Mutating an antibody Fv against an NAD(P)-dependent oxidoreductase

The target is an NAD(P)-dependent oxidoreductase from Pseudomonadota: MELFRISGIYGPGRNLIERLRRGGYVAVAWDPPRYANRIHVDDLVEGVVAAIARPRPGRVVNLTDDLPSPHADYVRALARAAGAPDPLVLAPEEARRRLSPDYLAFFRANRRVSNRLLHRELLPRLRYPSFRAALPSLLAGGA

The starting Fv, with VH and VL each numbered sequentially: VH: QVQLQQPGAELVQPGTSVRLSCKASGYTFTKGYMHWVKQRPGQGLEWIGEIDPSKGKTNYNEKFKTKATLTVDKSSSTAYMQLSSLTSEDSAVYYCTREKKGSLALDYWGQGTLVTVSA VL: DIQMTQSPASLSASVGETVTITCRASGNTFFNLAWYQQKQGKSPQLLVYNVNRLADGVPSRFSGSESGTQYSLKINSLQPEDFGSYYCQHGSVGSHTFGSGTKLELK

Computed backbone of the complex, before any changes:
């Protein structure tokens, strides 16, 4: 039995472009920064396929790309690339004052997850090592 | 006790501007966003915009972006809304209302100012 | 923007009945859903915030709930002072949307 720990999946038709195009997207600029982990769906699939082809019982693999990054940086870059309105970025104190605790829970992730085993055993190179590398693919794929 | 005090009525001429006031008391004025809401007679509620009293930052409903201008005077704990280029469609009750901490809900409302744009 | 579809537009009920008013959101509200009561000639008053939290001073016969993108305000054991108009509201930073309202009339 092998276990995959899958980070935030993104790709063509599975991203925030259409939501960002509507405008008014809210993000928080945490200080110190809080990091989220992501993986492009193509690399996720290739990682799983590689694990099926080369099974190793008891293996626990983090399926995540090379660049953990703050959510605000991701959505800001995605909006710019898509020509969408910039997100409304709140300071942490304003976010804690205005947003409900349940809504704030969506921004609580603060972990940089190692993908060293993924590179060593399954995918020596990722097709999309970061969301920035994937931006052209996301724009071509659309919703 | 939280209070938002508004004038009861304003009678204005078409094509002019009016500035509506909302005097806050009973809480720290700069700690909560102030909102403005329109209600035409017999009609529902329509959000106009919000202002951060501490920094003056505003956000508007797109429908009102050229109609309304929100400001504050921190020294008097007073929020203002200026309505420009008045028409009969602007005849309504206008409420100021305070944002509740941690919810984006609107927990205290002024009594409203009835704006009548005379023909 | 998230749109709020409120129903029914009007409702007649007797004292002591239980009534339910609904709002359907066009998308995820992230728990930023509130209910207001407006009596004839008066300002709106907050009843419920964050889906199911009663505002200060609101009687416990009022309750809010959700199922998916549908939100409900329930009034148990209706009292004469409960008639008036009810509005749901979704709030986000820089965007607020009210439902069209429900007029609650006593029989």
């Amino acid at each position: 039995m092998e276990l995959f720990r899958i980070s935030g999946i993104y790709g063509p038709g599975r991203n925030l472009i259409e939501r960002l195009r509507r405008g008014g997207y809210v993000a928080v600029a945490w200080d110190p920064p809080r990091y989220a982990n992501r993986i492009h769906v193509d690399d996720l699939v290739e990682g799983v396929v590689a694990a099926i082809a080369r099974p190793r019982p008891g293996r626990v693999v983090n399926l995540t790309d090379d660049l953990p990054s703050p959510h605000a940086d991701y959505v800001r870059a995605l909006a710019r690339a898509a020509g969408a309105p910039d997100p409304l970025v709140l300071a942490p104190e304003e976010a804690r004052r205005r947003l409900s605790p349940d809504y704030l829970a969506f921004f609580r992730a603060n972990r940089r997850v190692s993908n060293r085993l993924l590179h060593r055993e399954l995918l020596p190179r990722l097709r999309y090592p970061s969301f920035r590398a994937a931006l052209p693919s996301l724009l071509a794929g659309g919703a | 006790q939280v209070q938002l005090q508004q004038p009861g009525a304003e009678l204005v001429q078409p094509g002019t501007s009016v500035r509506l006031s909302c005097k806050a008391s009973g809480y720290t004025f700069t700690k909560g966003y102030m909102h403005w809401v329109k209600q035409r007679p017999g009609q529902g509620l329509e959000w106009i915009g919000e202002i951060d009293p501490s920094k003056g930052k505003t956000n508007y409903n797109e429908k009102f972006k050229t109609k309304a201008t929100l400001t504050v005077d921190k020294s008097s704990s007073t929020a203002y809304m200026q309505l420009s280029s008045l028409t009969s469609e602007d005849s309504a009750v206008y409420y100021c209302t305070r944002e509740k901490k941690g919810s984006l809900a609107l927990d205290y409302w002024g009594q409203g100012t009835l704006v009548t744009v005379s023909a | 923007d998230i749109q709020m579809t409120q129903s029914p537009a009007s409702l007649s009920a007797s004292v002591g009945e239980t009534v339910t008013i609904t709002c359907r959101a066009s998308g995820n509200t992230f728990f930023n859903l509130a209910w207001y009561q407006q009596k004839q000639g008066k300002s709106p008053q907050l009843l419920v915030y964050n889906v199911n939290r009663l505002a200060d001073g609101v009687p416990s016969r009022f309750s809010g709930s959700e199922s998916g993108t549908q939100y409900s305000l329930k009034i148990n054991s209706l009292q004469p002072e409960d008639f008036g108009s009810y509005y749901c509201q979704h709030g986000s930073v820089g965007s607020h949307t009210f439902g069209s309202g429900t007029k609650l009339e006593l029989k």

Everything said here about structure and binding comes from computer prediction, and none of it from measurements at the bench.

1. The first step is VL N32S, in CDR-L1. The starting design has no reliable placement on the target, so I can't say what the asparagine touches. There is reason to expect that VL N32S makes binding stronger, and it is carried forward. The Fv now settles into a pose, yet the serine makes no consistent contact with the target. A smaller side chain may help the loop fit, but the contacts don't explain the gain.

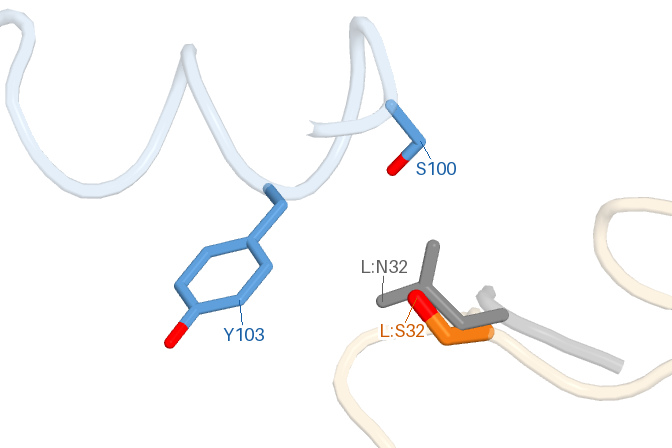
VL N32S with target S100 and Y103, showing the old side chain in gray, the new one in orange and target residues in blue. Only one of the repeated predictions is pictured each time, with dashes for its possible hydrogen bonds; a bond that most other predictions lack is treated as absent in the text.

2. VH Y33L replaces a CDR-H1 tyrosine that hydrogen-bonds to target E94 and rests against target E94 and R98. If I had to sum up the prediction in a word, it'd be neutral, so the tyrosine stays. Leucine still touches target R98 but gives up E94, and VL V93 loses contact with target V26. Apparently a nonpolar side chain is enough here, and the hydrogen bond is dispensable.

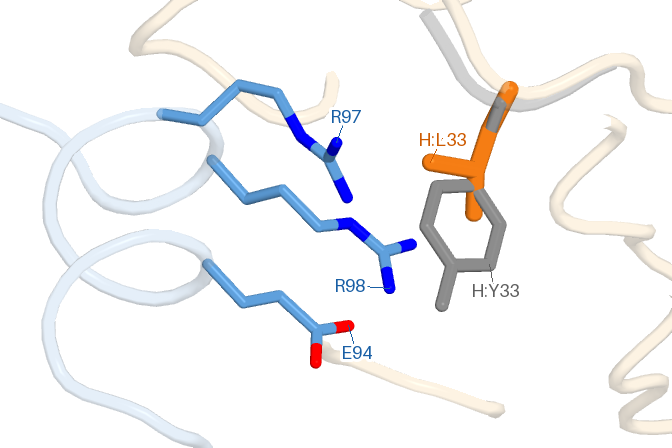
VH Y33L with target E94, R97 and R98.

3. This step combines VH K101T in CDR-H3 with VL F30Y in CDR-L1. The lysine lies against target R97, and the phenylalanine against target Y103. The pair compromises predicted affinity relative to the best design so far and is dropped. The variant can't be placed reliably, leaving no new contacts to read. Threonine's shorter reach or tyrosine's extra hydroxyl could be responsible, but the two can't be separated.

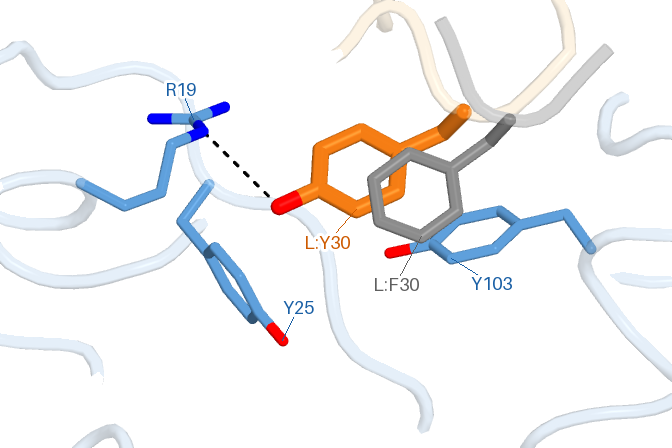
VL F30Y with target R19, Y25 and Y103.

4. VH S103Y and VH L104V change neighbors in CDR-H3. The serine's backbone hydrogen-bonds to the backbone of target R98, and the leucine sits against that same arginine. There is reason to expect weaker binding from these mutations, and neither is kept. No trustworthy pose emerges. My guess is that a bulky ring, a shorter beta-branched side chain, or both disturb a loop that has to approach the target backbone closely.

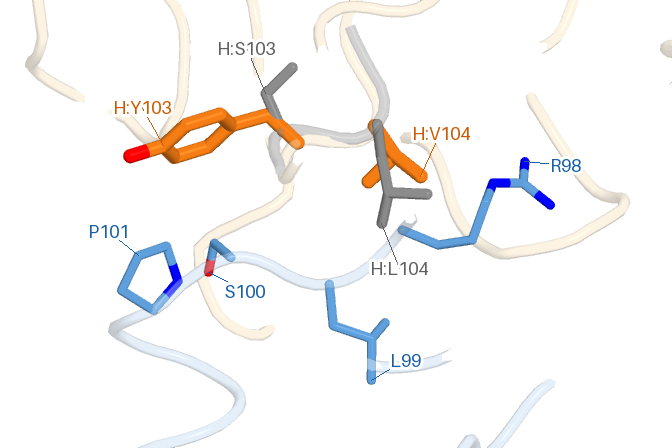
VH S103Y and VH L104V with target R98, L99, S100 and P101.

5. VL V93P and VL G94Y are in CDR-L3, where the valine touches target V26, L90 and R98 and the glycine only grazes target L88. In a word, the predicted result is better, and both are carried forward. Proline contacts target V26, L90 and L99, with a backbone hydrogen bond to R98. Tyrosine lies against target G24, V26 and L88 and hydrogen-bonds to the G24 backbone. Meanwhile VH Y33 trades its packing against target E94 for R97. The pair plausibly covers the hydrophobic patch more fully, and proline may also stiffen the loop.

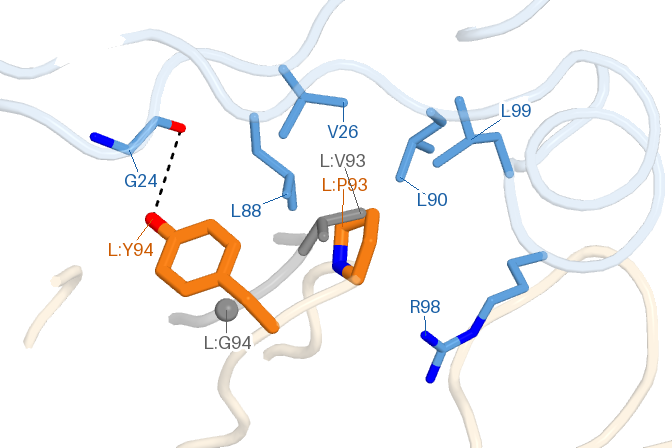
VL V93P and VL G94Y with target G24, V26, L88, L90, R98 and L99.

6. VL F30N and VL F31E replace CDR-L1 phenylalanines that lean on target Y103 and D102, respectively. The mutations boost predicted affinity and join the best design so far. VL N30 hydrogen-bonds to target Y103 and the backbone of G24 and V26, while touching V26 and Y103. VL E31 hydrogen-bonds to target S100 and touches Y103, though it sits near the like charge of D102. VL N28 also gains hydrogen bonds to target R19, and VH Y33 packs against target E94 again. On the other side of the ledger, VH K101 leaves target R97, and VL P93 leaves target V26 and L99. I infer that this stretch of exposed backbone and hydroxyl groups suits polar partners well enough to outweigh those costs.

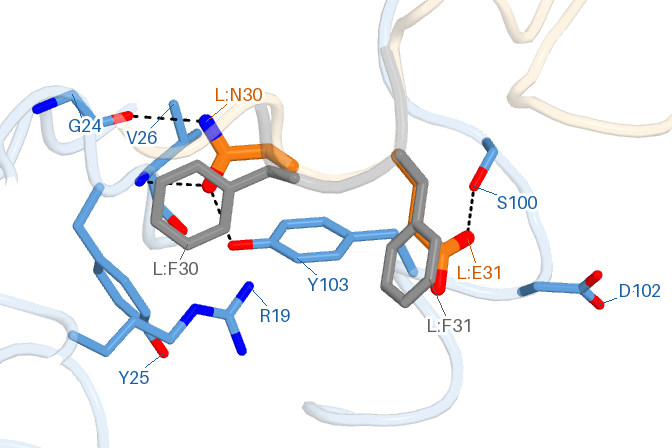
VL F30N and VL F31E, with the old binder laid onto the new pose, beside target R19, G24, V26, S100, D102 and Y103.

7. Next come VL N30Y and VL Y94W. The asparagine has the hydrogen bonds just described, and the tyrosine now rests on target L88 and L90. There is reason to expect that the pair makes binding weaker, so it is set aside. VL W94 hydrogen-bonds to the backbone of target G24 and Y25 and touches G24 and L88, but VL Y30 retains only packing against target Y103. VL N28 also loses its bonds to target R19. Losing the CDR-L1 polar network looks like the main cost, although the tryptophan may share the blame.

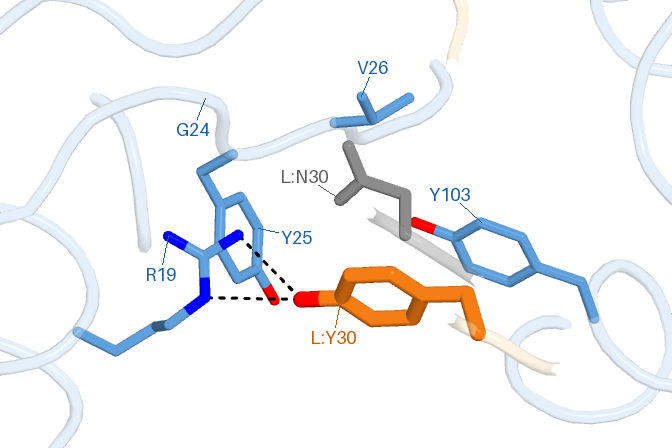
VL N30Y with target R19, G24, Y25, V26 and Y103.

8. This step makes VH H35P in CDR-H1, plus VH G102D and VH S103D in CDR-H3. The histidine just brushes target R98, while the glycine and serine bond backbone to backbone with target R97 and R98, respectively. My short summary of the prediction is much worse, and all three are discarded. There is no dependable pose to inspect. Acids might seem attractive near arginines, but these positions bind through their main chain, and the loop may need glycine's flexibility. Proline could also distort the strand supporting CDR-H1.

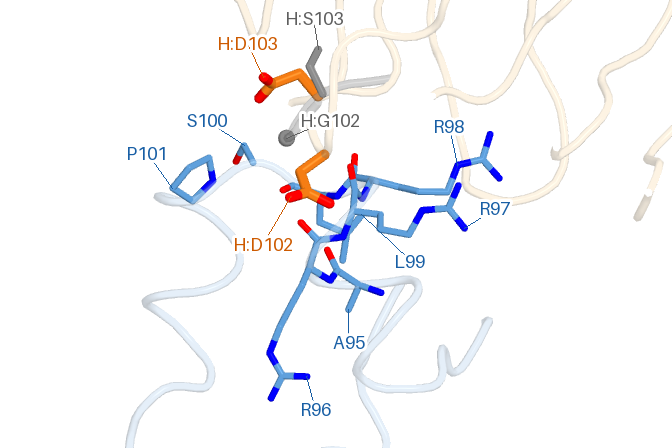
VH G102D and VH S103D, with the variant laid onto the earlier design's pose, beside target R96, R97, R98 and L99.

9. VL P93R and VL Y94F alter CDR-L3 residues that both sit on target L88 and L90. The mutations severely compromise predicted affinity and are not kept. The Fv no longer finds a convincing position. A long, charged arginine probably suits those leucines poorly and lacks proline's rigidity, though removing the tyrosine hydroxyl may contribute too.

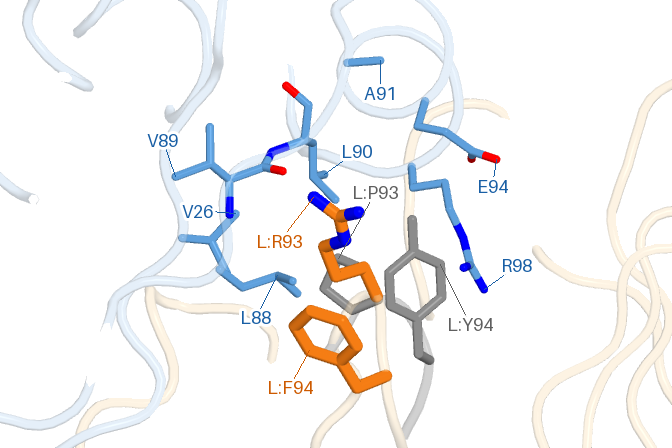
VL P93R and VL Y94F, with the variant laid onto the earlier design's pose, beside target V26, L88, L90, E94 and R98.

10. VH G32A in CDR-H1 comes with VH E99Y in CDR-H3. The glycine scarcely reaches target R97, and the glutamate forms a salt bridge with target R98. Binding can be expected to weaken, so the best design so far stands. Alanine has no lasting contact, and VH Y99 hydrogen-bonds to the backbone of target R97. VH Y33 shifts its hydrogen bond from target E94 to R97, while VL Y94 picks one up with target E94. These bonds probably fail to make up for the lost salt bridge, but the alanine isn't cleared.

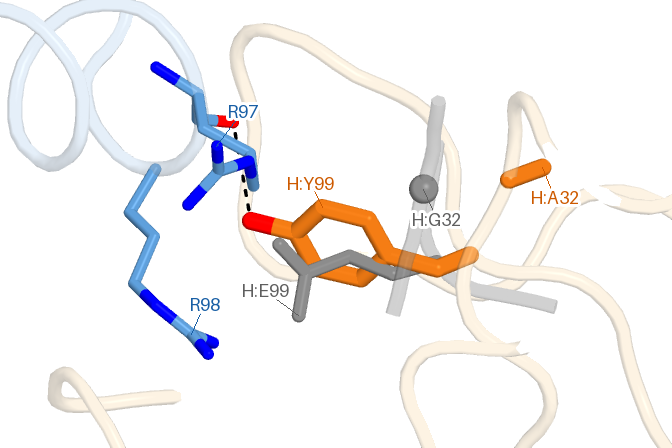
VH E99Y and VH G32A with target R97 and R98.

11. VH E50Q in CDR-H2 and VH L104H in CDR-H3 both change partners of target R98, which forms a salt bridge with the glutamate and rests against the leucine. If I had to sum up the prediction, it'd be far worse, and the pair is dropped. No credible pose remains. Glutamine removes the charge and histidine makes the packing surface more polar, so either could spoil the site that holds the arginine.

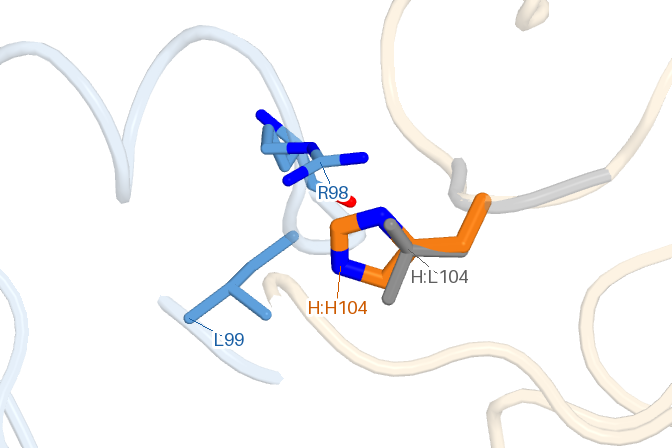
VH L104H, with the variant laid onto the earlier design's pose, beside target R98 and L99.

12. VH Y33L is tried with VL R53K in CDR-L2 and VL H96F in CDR-L3. The tyrosine hydrogen-bonds to target E94 and touches E94, R97 and R98. The arginine forms a salt bridge with target D102, and the histidine makes glancing contact with target R98. Together the mutations boost predicted affinity, and all are carried forward. VH L33 touches target R97, VL K53 preserves the salt bridge, and VL F96 still only skims target R98. Elsewhere VH K101 returns to target R97, VH L104 gains a backbone bond to target R98, and VL E31 packs against target D102, while VL Y94 leaves target L90. VH D52 also escapes the like charge of target E94. The benefit may come from this resettling of the interface, and no single mutation can claim it.

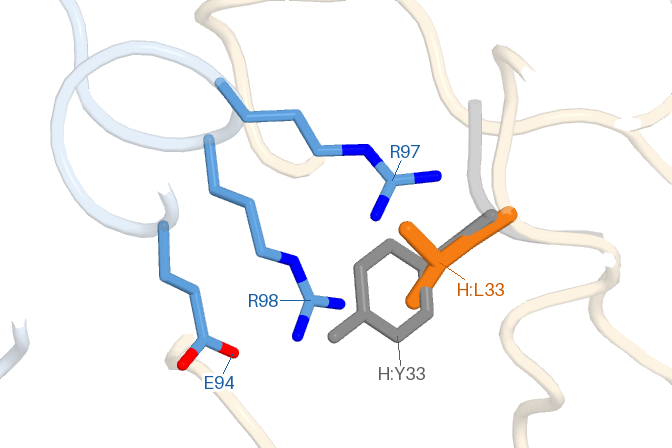
VH Y33L with target E94, R97 and R98.

13. VL S92R and VL Y94G are both in CDR-L3. The serine has no regular partner, while the tyrosine now touches target L88 and E94 and hydrogen-bonds to the latter. There is reason to expect binding that is neither stronger nor weaker, so the pair isn't adopted. Glycine loses the tyrosine's contacts, but VL R92 lies against target V26 and L88, and VL P93 adds target E94 and R98. Perhaps the arginine's long aliphatic stem replaces some of the surface the ring supplies.

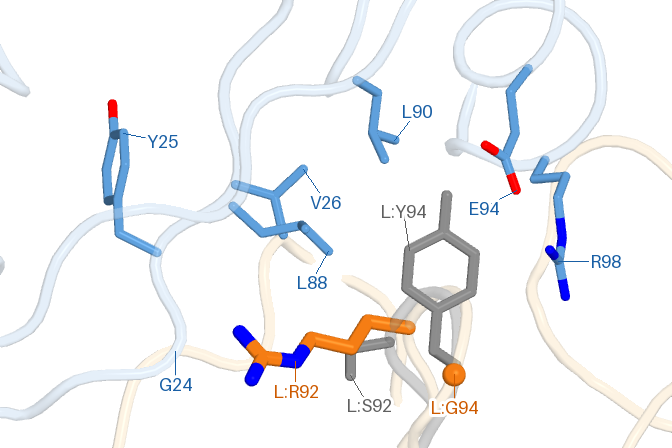
VL Y94G and VL S92R with target V26, L88, L90, E94 and R98.

14. VH G32M in CDR-H1 is paired with VL N50L in CDR-L2. The glycine is in faint contact with target R97, and the asparagine sits against target S100. In a word, the predicted result is worse, and neither is kept. Methionine finds no stable partner, and leucine still touches target S100. However, VH S103 and VH L104 lose their backbone bonds to target R98, VL N28 loses its backbone-to-backbone bond with target G23, and VH E50 ends up near the like charge of target E94. One or both mutations seem to nudge the loops out of register.

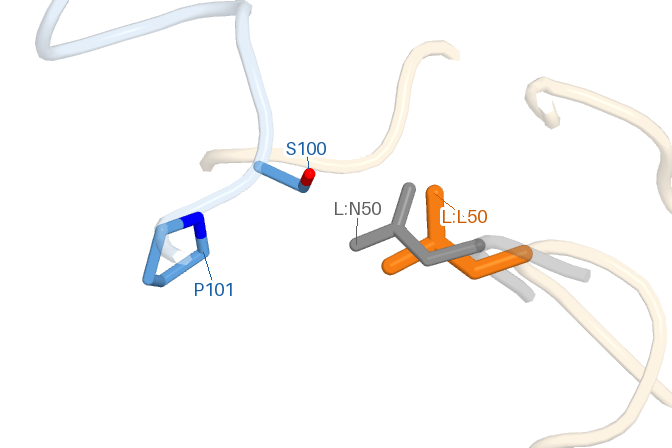
VL N50L with target S100 and P101.

The best design overall is the one from step 12, carrying VH Y33L and VL F30N, F31E, N32S, R53K, V93P, G94Y and H96F. It is predicted to bind far better than the start, with moderate confidence in the modelled interface.

Its sequence: VH: QVQLQQPGAELVQPGTSVRLSCKASGYTFTKGLMHWVKQRPGQGLEWIGEIDPSKGKTNYNEKFKTKATLTVDKSSSTAYMQLSSLTSEDSAVYYCTREKKGSLALDYWGQGTLVTVSA VL: DIQMTQSPASLSASVGETVTITCRASGNTNESLAWYQQKQGKSPQLLVYNVNKLADGVPSRFSGSESGTQYSLKINSLQPEDFGSYYCQHGSPYSFTFGSGTKLELK

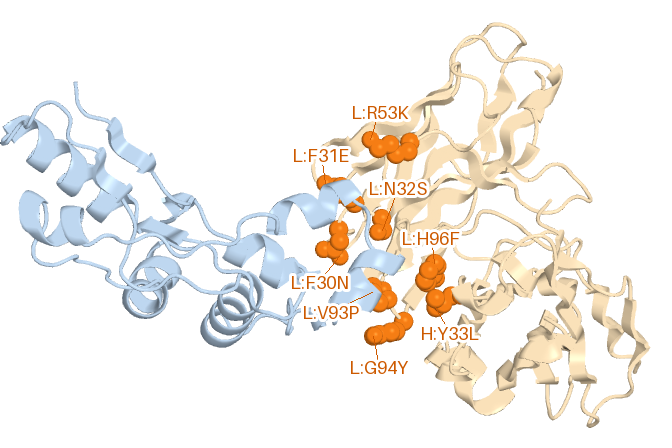
The whole final complex, with the target in pale blue, the binder in pale orange and side chains that differ from the start as orange spheres.

The predictions favor a VH that holds target R97 and R98 by both charge and backbone pairing. That means acids at VH E50 and E99 for target R98, and at VH D52 for target R97. VH G102, S103 and L104 supply the backbone bonds, with the leucine adding nonpolar packing. VH 33 accepts either leucine or tyrosine.

On VL, they favor a polar CDR-L1. VL N28 and N30 bond to the target backbone at R19, G23, G24 and V26, VL E31 reaches target S100, and serine is preferred over asparagine at VL 32. A positive side chain at VL 53 pairs with target D102. VL P93 and Y94 cover the patch around target L88 and L90, although the tyrosine can give way to glycine when VL 92 is arginine.

The predictions argue against removing the acids around target R98, reworking VH 102 to 104, enlarging VH G32, or placing tyrosine at VL 30 or arginine at VL 93. Each warning comes from mutations made in combination, so treat these as likely risks rather than established single-residue effects.